Recognition of a TIGR03067 domain by a helical minibinder

The starting design was a helical minibinder of 91 residues, set against the strands and adjoining loops of a TIGR03067 domain-containing protein from Verrucomicrobiota.

Target sequence: MKRIAGILALFALSTFAMLADDLAQLEGKWSAKKTSPEGKSYTQVIEIKKDKFKFRIVGANDEVALYAEGTVKVETSGPFNVVKFTDIKAGASESDTQSIGDDRASIYMLGEGTWTVASNMDKERRNYKPSLDLYTKSAK

Starting binder: QGQQSISQFEFMQYFMGFMPERLKDMPPEEADEKLENMMESDAFYDLFDAENDEEGDEVLEKYKDVDEDGKEVYEEMKDFWEYIKEQRKQQ

Predicted complex (target, then binder):
Amino acid sequence: MKRIAGILALFALSTFAMLADDLAQLEGKWSAKKTSPEGKSYTQVIEIKKDKFKFRIVGANDEVALYAEGTVKVETSGPFNVVKFTDIKAGASESDTQSIGDDRASIYMLGEGTWTVASNMDKERRNYKPSLDLYTKSAK
Amino acid sequence: QGQQSISQFEFMQYFMGFMPERLKDMPPEEADEKLENMMESDAFYDLFDAENDEEGDEVLEKYKDVDEDGKEVYEEMKDFWEYIKEQRKQQ
């Protein structure tokens, strides 16, 4: 059917344009529920506005256990969508941070209200396990 | 050999394509627990290091007789490995 073929062509162009707009789509507040190896629940929260991020690990009583902030950008690298975090300051709270010196990079998939992020994919990094974070976007 | 290798980036890219659809109807805590169980398993790390289809098949053969505690993780890893092989055929 001619309309199906036209839809596929437009869909391919729309997919390419959506990749170019990923940082705008990431703007907002995202959370991922996690469980520690000891069985404790916590939440990873990341807020993105323009090219800046704020990251928090929040325990069961809304206590912040870790805070980080810095610069965020997205790019493509071959078949991968890459998110990079640079100029990172981290510490116990927003008022108590130090520069950590190392940039971080992850690959991701972005859907409607979902953001899946995979990190620590270097086989030679025996001290860090691969990770997968399932973020969902807050309505607010 | 190099054409059949799966990089750790490709492995995790496939994992990102595979797992969310299987988890989408679960409560978030249950979904994360299932993910962590898979990613901490010995089978996951052995598949992560497999360089070709034969090595991955051998990993699954190695773990096929796990006890009841490991059976769910094994079946998910088996499904995931078949997903990877199918995806690579379509390239």

From binder helix 1, F9, M12 and M16 covered a hydrophobic patch that included target F80, I107, A118 and M121. Helix 2 laid L35 and M39 against target L132 and paired its acidic residues with target K33, K34 and K129. Helix 3 rested Y45 and F48 on target P130. All structures and binding effects were computed, not measured. Each step mutated the best design so far, called the template.

When Q8H/E10Q/K89A was applied, binding was predicted to strengthen. In helix 1, H8 stayed against target M121 and K123 but moved its hydrogen bond from the backbone of K123 to that of M121. Q10 settled against target F80, which the glutamate had only grazed, perhaps because a neutral amide is easier to place beside an aromatic ring. Binder position 89, in helix 5, made no lasting contact in either form. All three mutations entered the template.

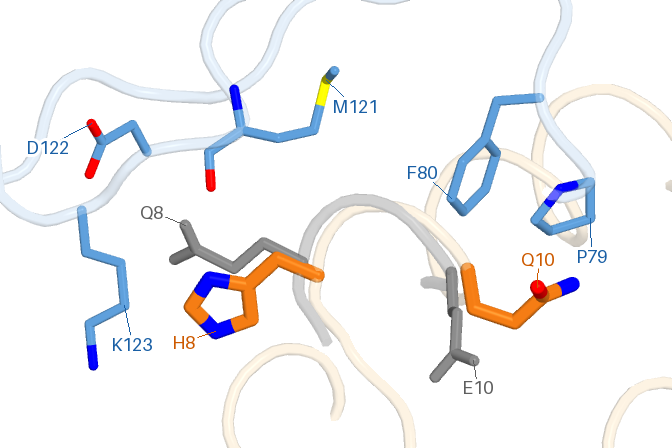
Q8H/E10Q near target F80, M121 and K123, with old side chains gray, new ones orange and target residues blue. The close-ups each come from a single predicted structure, whose polar contacts are dashed; the text goes by what most predictions agree on, which may be fewer bonds.

The binder bearing F9V/Q13M/W81L greatly underperformed the template in prediction. V9 still reached target F80, I107 and M121, while M13 kept target F80 but lost M109. Binder position 81 lay outside the interface, in helix 5. Valine may have filled the patch less well, or removing tryptophan may have disturbed the binder's fold. The template was kept.

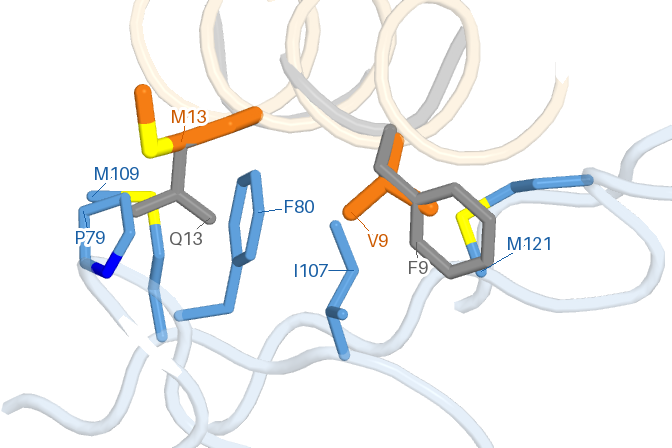
F9V/Q13M near target F80, I107, M109 and M121.

For predicted binding, F48Y was beneficial. This helix 3 ring stayed on target P130 and now reached target R125, as did binder Y45. Tyrosine preserves the aromatic face while adding a polar tip, which plausibly suited a loop presenting both proline and arginine. The mutation was carried forward.

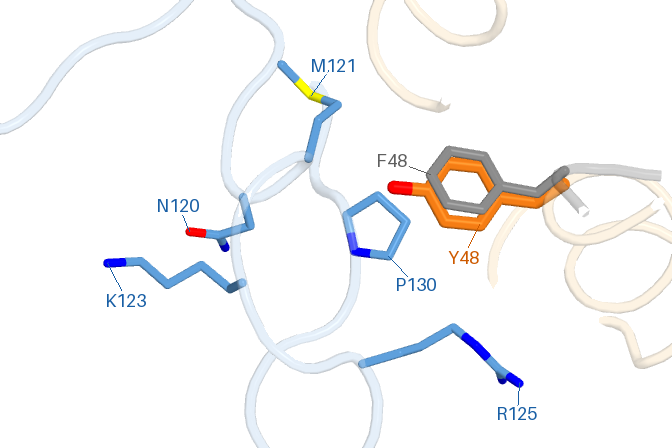
F48Y near target R125 and P130.

For the F9P/E29D variant, modelled affinity stayed about level. P9 retained target F80 and M121 but gave up I107 and D122, and in helix 2 the shorter D29 only brushed target K33 and T35. These thinner contacts did not explain the tolerance, especially as proline usually strains a helix. Neither mutation was adopted at this step.

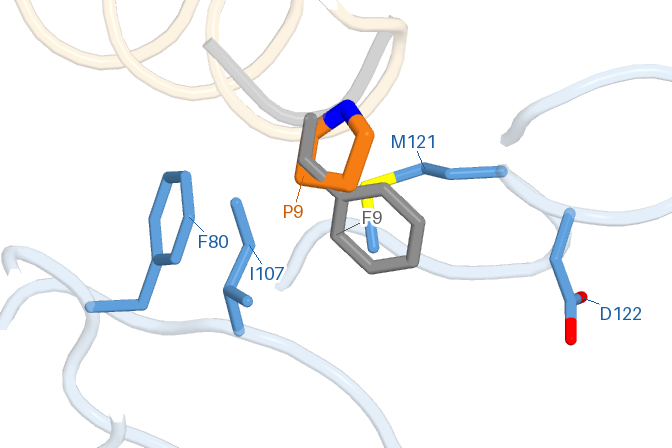
F9P near target F80, I107, M121 and D122.

Against the template, D32Q/E36D was predicted to give a better binder. In helix 2, D32 had formed a salt bridge with target K34 and a hydrogen bond to the backbone of target T35. Q32 instead bonded to the backbone of target L132 and L134, while D36 took over the K34 bridge, where the template's E36 had held no stable contact. An amide can both donate and accept hydrogen bonds, which probably suited the strand backbone. Both mutations were kept.

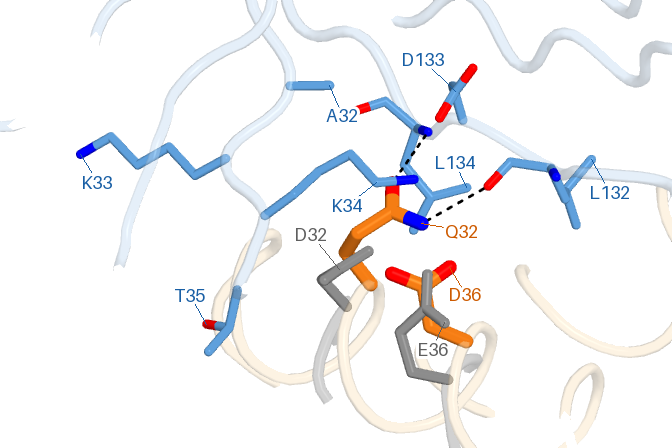
D32Q/E36D near target K34, T35, L132 and L134.

When introduced into this binder, F15V/Q32Y/D49Y severely impaired predicted binding. In helix 1, the small V15 scarcely reached target L132, on which phenylalanine had rested. Y32 gained a hydrogen bond to target K34 but lost the one to the target L134 backbone. In helix 3, Y49 still touched target R125 and bonded to its backbone, but could not replace the aspartate's salt bridge. Any of these losses may have mattered, and the variant was dropped.

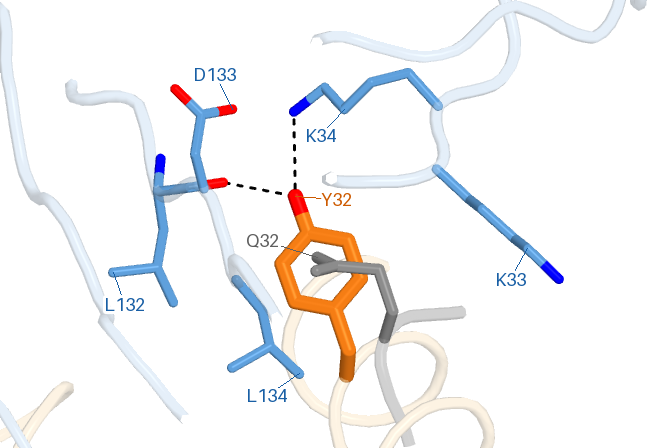
Q32Y near target K34, L132 and L134, with the old binder laid onto the new pose.

With F9M/M12L/Y45W applied, binding was expected to weaken sharply. M9 held only target F80, losing I107, M121 and D122. L12 exchanged target A118 for P130, and W45 lost target K129. Binder H8 also left target M121, suggesting a looser seat for helix 1, although no single mutation could be blamed. The template stood.

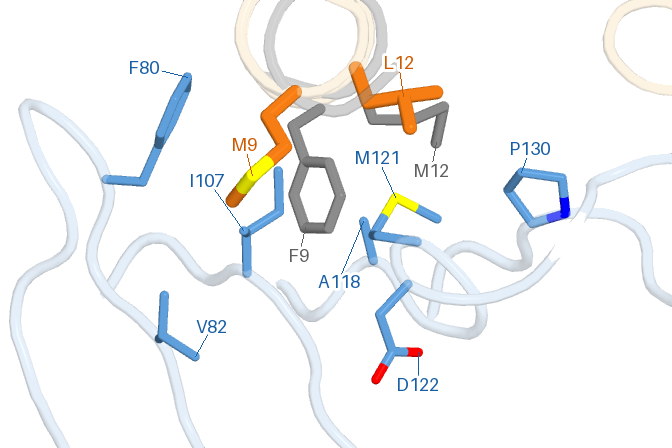
F9M/M12L near target F80, I107, A118 and M121.

The binder bearing M12I/Q13N/P20A underperformed the template in computed binding. The branched I12 touched target I107, M121 and P130 but no longer A118. N13 stayed on target F80, while A20, further along helix 1, lost the proline's contact with target L134. The bridge from binder D49 to target R125 also disappeared, so the cost may have been spread across the interface. None of the mutations was retained.

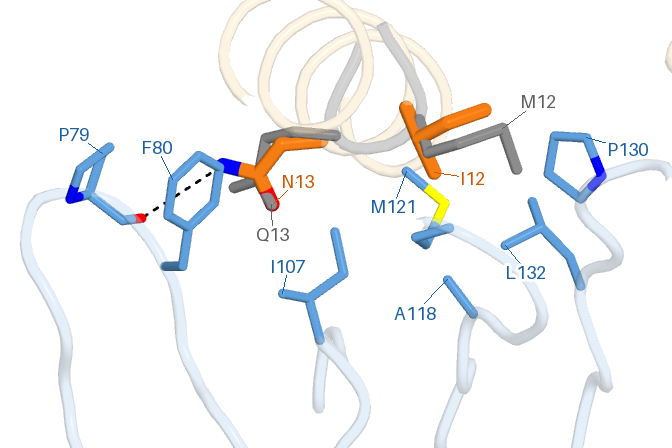
M12I/Q13N near target F80, I107, A118 and M121.

For predicted binding, M12S alone was highly detrimental. Serine touched target I107 and M121 but not A118, and binder H8, F9 and P28 lost contacts with target M121, D122 and T136, respectively. This step isolated position 12, where a short polar side chain probably could not fill the hydrophobic space that methionine had occupied. M12 remained in the template.

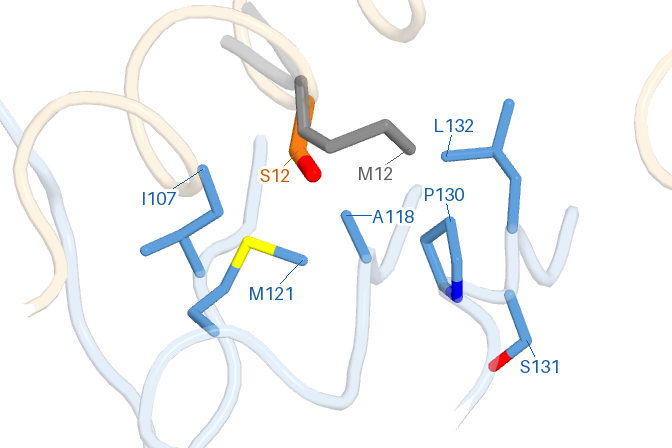
M12S near target I107, A118 and M121.

For the F15M/E29D/L35I variant, predicted affinity rose. M15 kept target L132, I35 kept target L132 and L134, and D29 stayed against target K33 without the former salt bridge. Nearby, binder M12 gained target L132, binder Q32 packed against target L134, and binder D36 bonded to the target T35 backbone. The gain may have come from a closer fit around the two target leucines. All three mutations were carried forward.

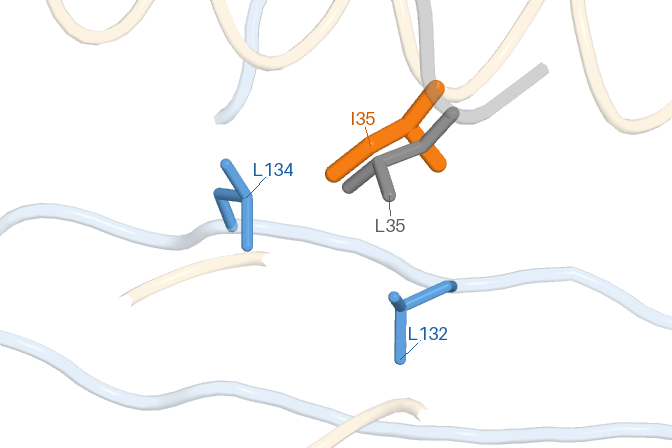
L35I near target L132 and L134.

Against the template, M16W/P20L was predicted to give a far poorer binder. M16 had nestled among target I107, Y108, M109, T116, V117, A118 and L132, whereas P20 had only skimmed the surface. The variant could not be placed reliably on the target, so its contacts were unknown. Tryptophan may have been too bulky for the site, though the proline replacement could also have contributed. Both were discarded.

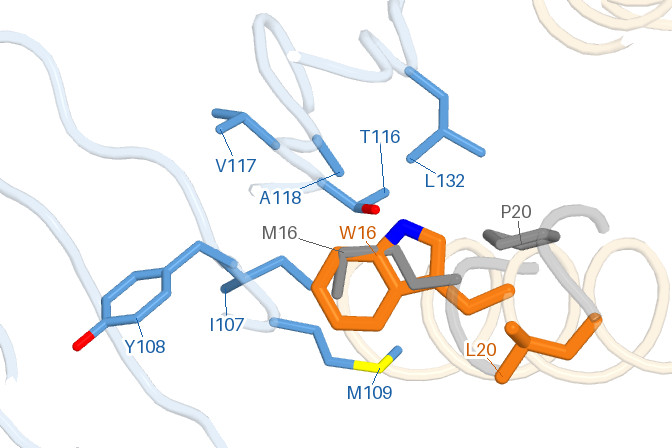
M16W/P20L with target I107, M109, T116, A118 and L132.

When introduced, M12L/A31L/E33K greatly impaired modelled binding. L12 kept target A118 and M121 but lost L132. In helix 2, L31 made fuller contact with target L134 than alanine had, and K33, like the glutamate before it, only grazed target T35. Leucine's shorter reach at position 12, crowding at 31 or a positive charge near the target's lysines could each have been responsible. The template was unchanged.

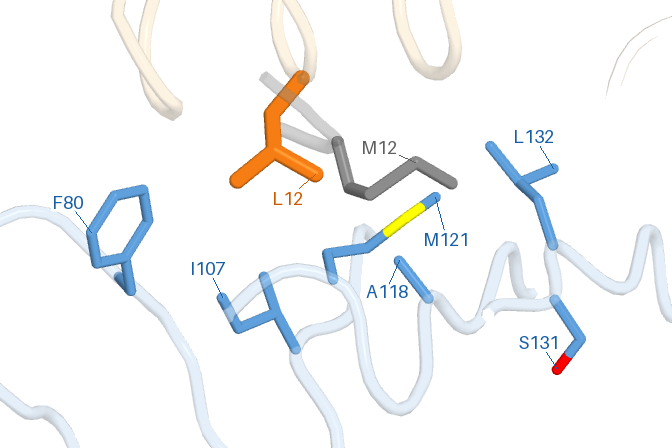
M12L near target A118, M121 and L132.

When F9P/Q13F was applied, binding was predicted to weaken. P9 again lost target I107 and D122, while F13 added target M109 to its contact with F80. Proline had been tolerated earlier, which cast suspicion on F13, but the template and partner mutation had differed then. The pair was not kept.

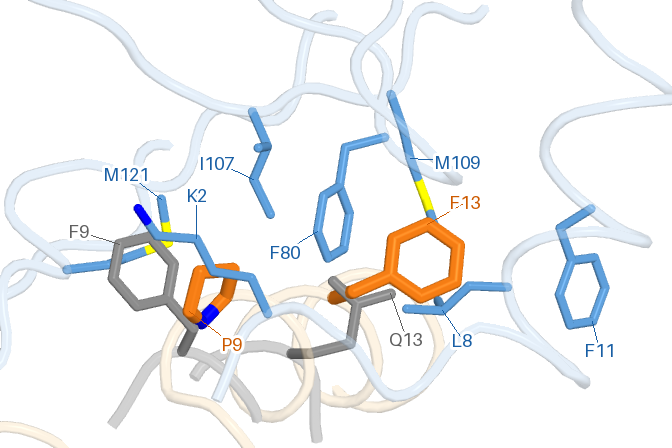
F9P/Q13F near target F80, I107, M109 and M121.

The binder bearing D36V/D49S fell far short of the template in prediction. V36 lost both the salt bridge to target K34 and the hydrogen bond to the target T35 backbone, and S49 lost the bridge to target R125. Binder M15 and M16 also slipped off target L132, suggesting that the charge pairs had helped seat the hydrophobic face. Both aspartates stayed in the template.

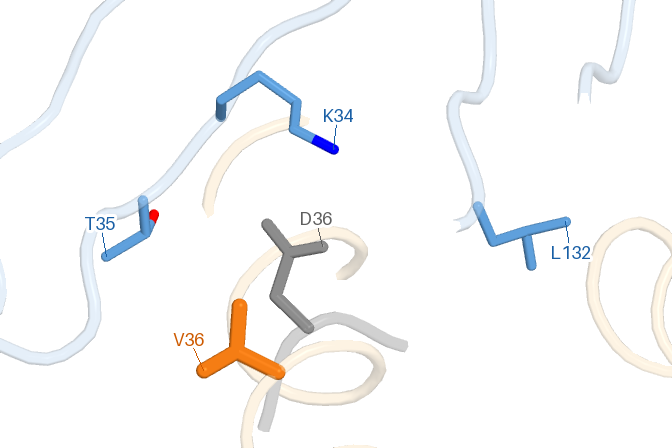
D36V near target K34, T35 and L132.

For predicted binding, F9Y was essentially neutral. Tyrosine preserved the packing against target F80, I107, M121 and D122 and added a hydrogen bond to D122. That bond may merely have repaid the cost of stripping water from the two polar groups. The template kept F9.

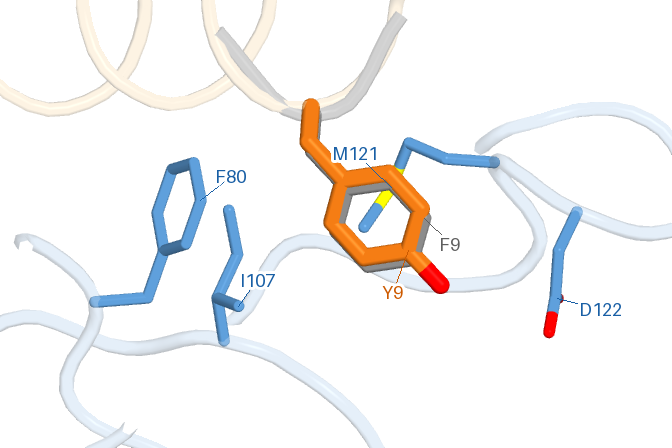
F9Y near target F80, I107, M121 and D122.

For the E33D variant, computed affinity stayed about level. D33 formed a hydrogen bond to target T35, which glutamate had hardly reached, but binder D36 lost its bond to that residue's backbone and binder E40 left target P37. The changes appeared to cancel, and the mutation was not adopted.

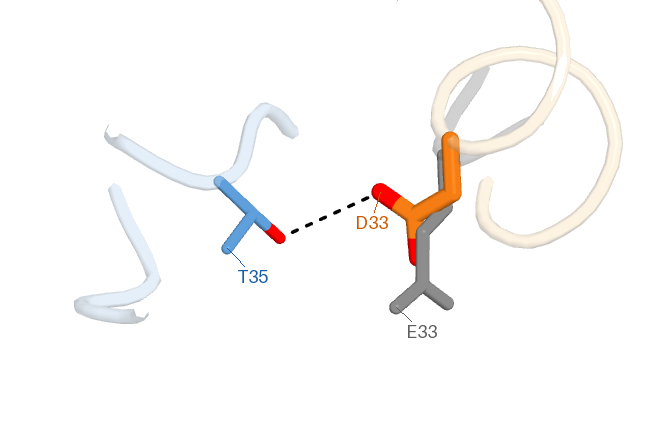
E33D near target T35.

The best design overall carried Q8H/E10Q/F15M/E29D/D32Q/L35I/E36D/F48Y/K89A. It was predicted to bind far better than the starting design, with a confidently modelled interface.

Final binder: QGQQSISHFQFMQYMMGFMPERLKDMPPDEAQEKIDNMMESDAFYDLYDAENDEEGDEVLEKYKDVDEDGKEVYEEMKDFWEYIKEQRAQQ

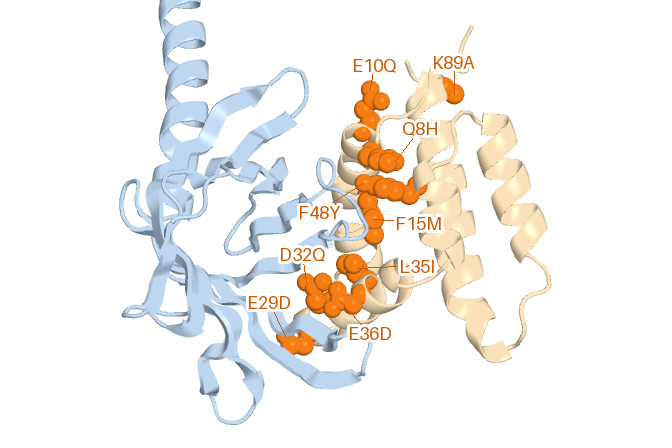
The final complex, with the target pale blue, the binder pale orange and side chains that differ from the start as orange spheres.

The predictions favored a hydrophobic center with polar anchors around it. At the center, flexible methionines at binder positions 12 and 16 lay over target A118 and L132, flanked by the nonpolar M15, I35 and M39. Every variant replacing M12 or M16 fared worse, although only M12S was tested alone. Position 9 accepted phenylalanine or tyrosine against target F80 and M121, and in one setting proline, so a large aromatic side chain was not strictly required.

Around that center, the favored binder had glutamine at 32 bonding to the target's strand backbone, aspartates at 36 and 49 facing target K34 and R125, and tyrosines at 45 and 48 on target P130. The predictions argued against a small polar residue at 12 and, on the evidence of combined mutations, against branched residues there, bulky aromatics at 16 or 32, and removal of the acidic anchors. Extra contacts or hydrogen bonds did not by themselves ensure better predicted binding.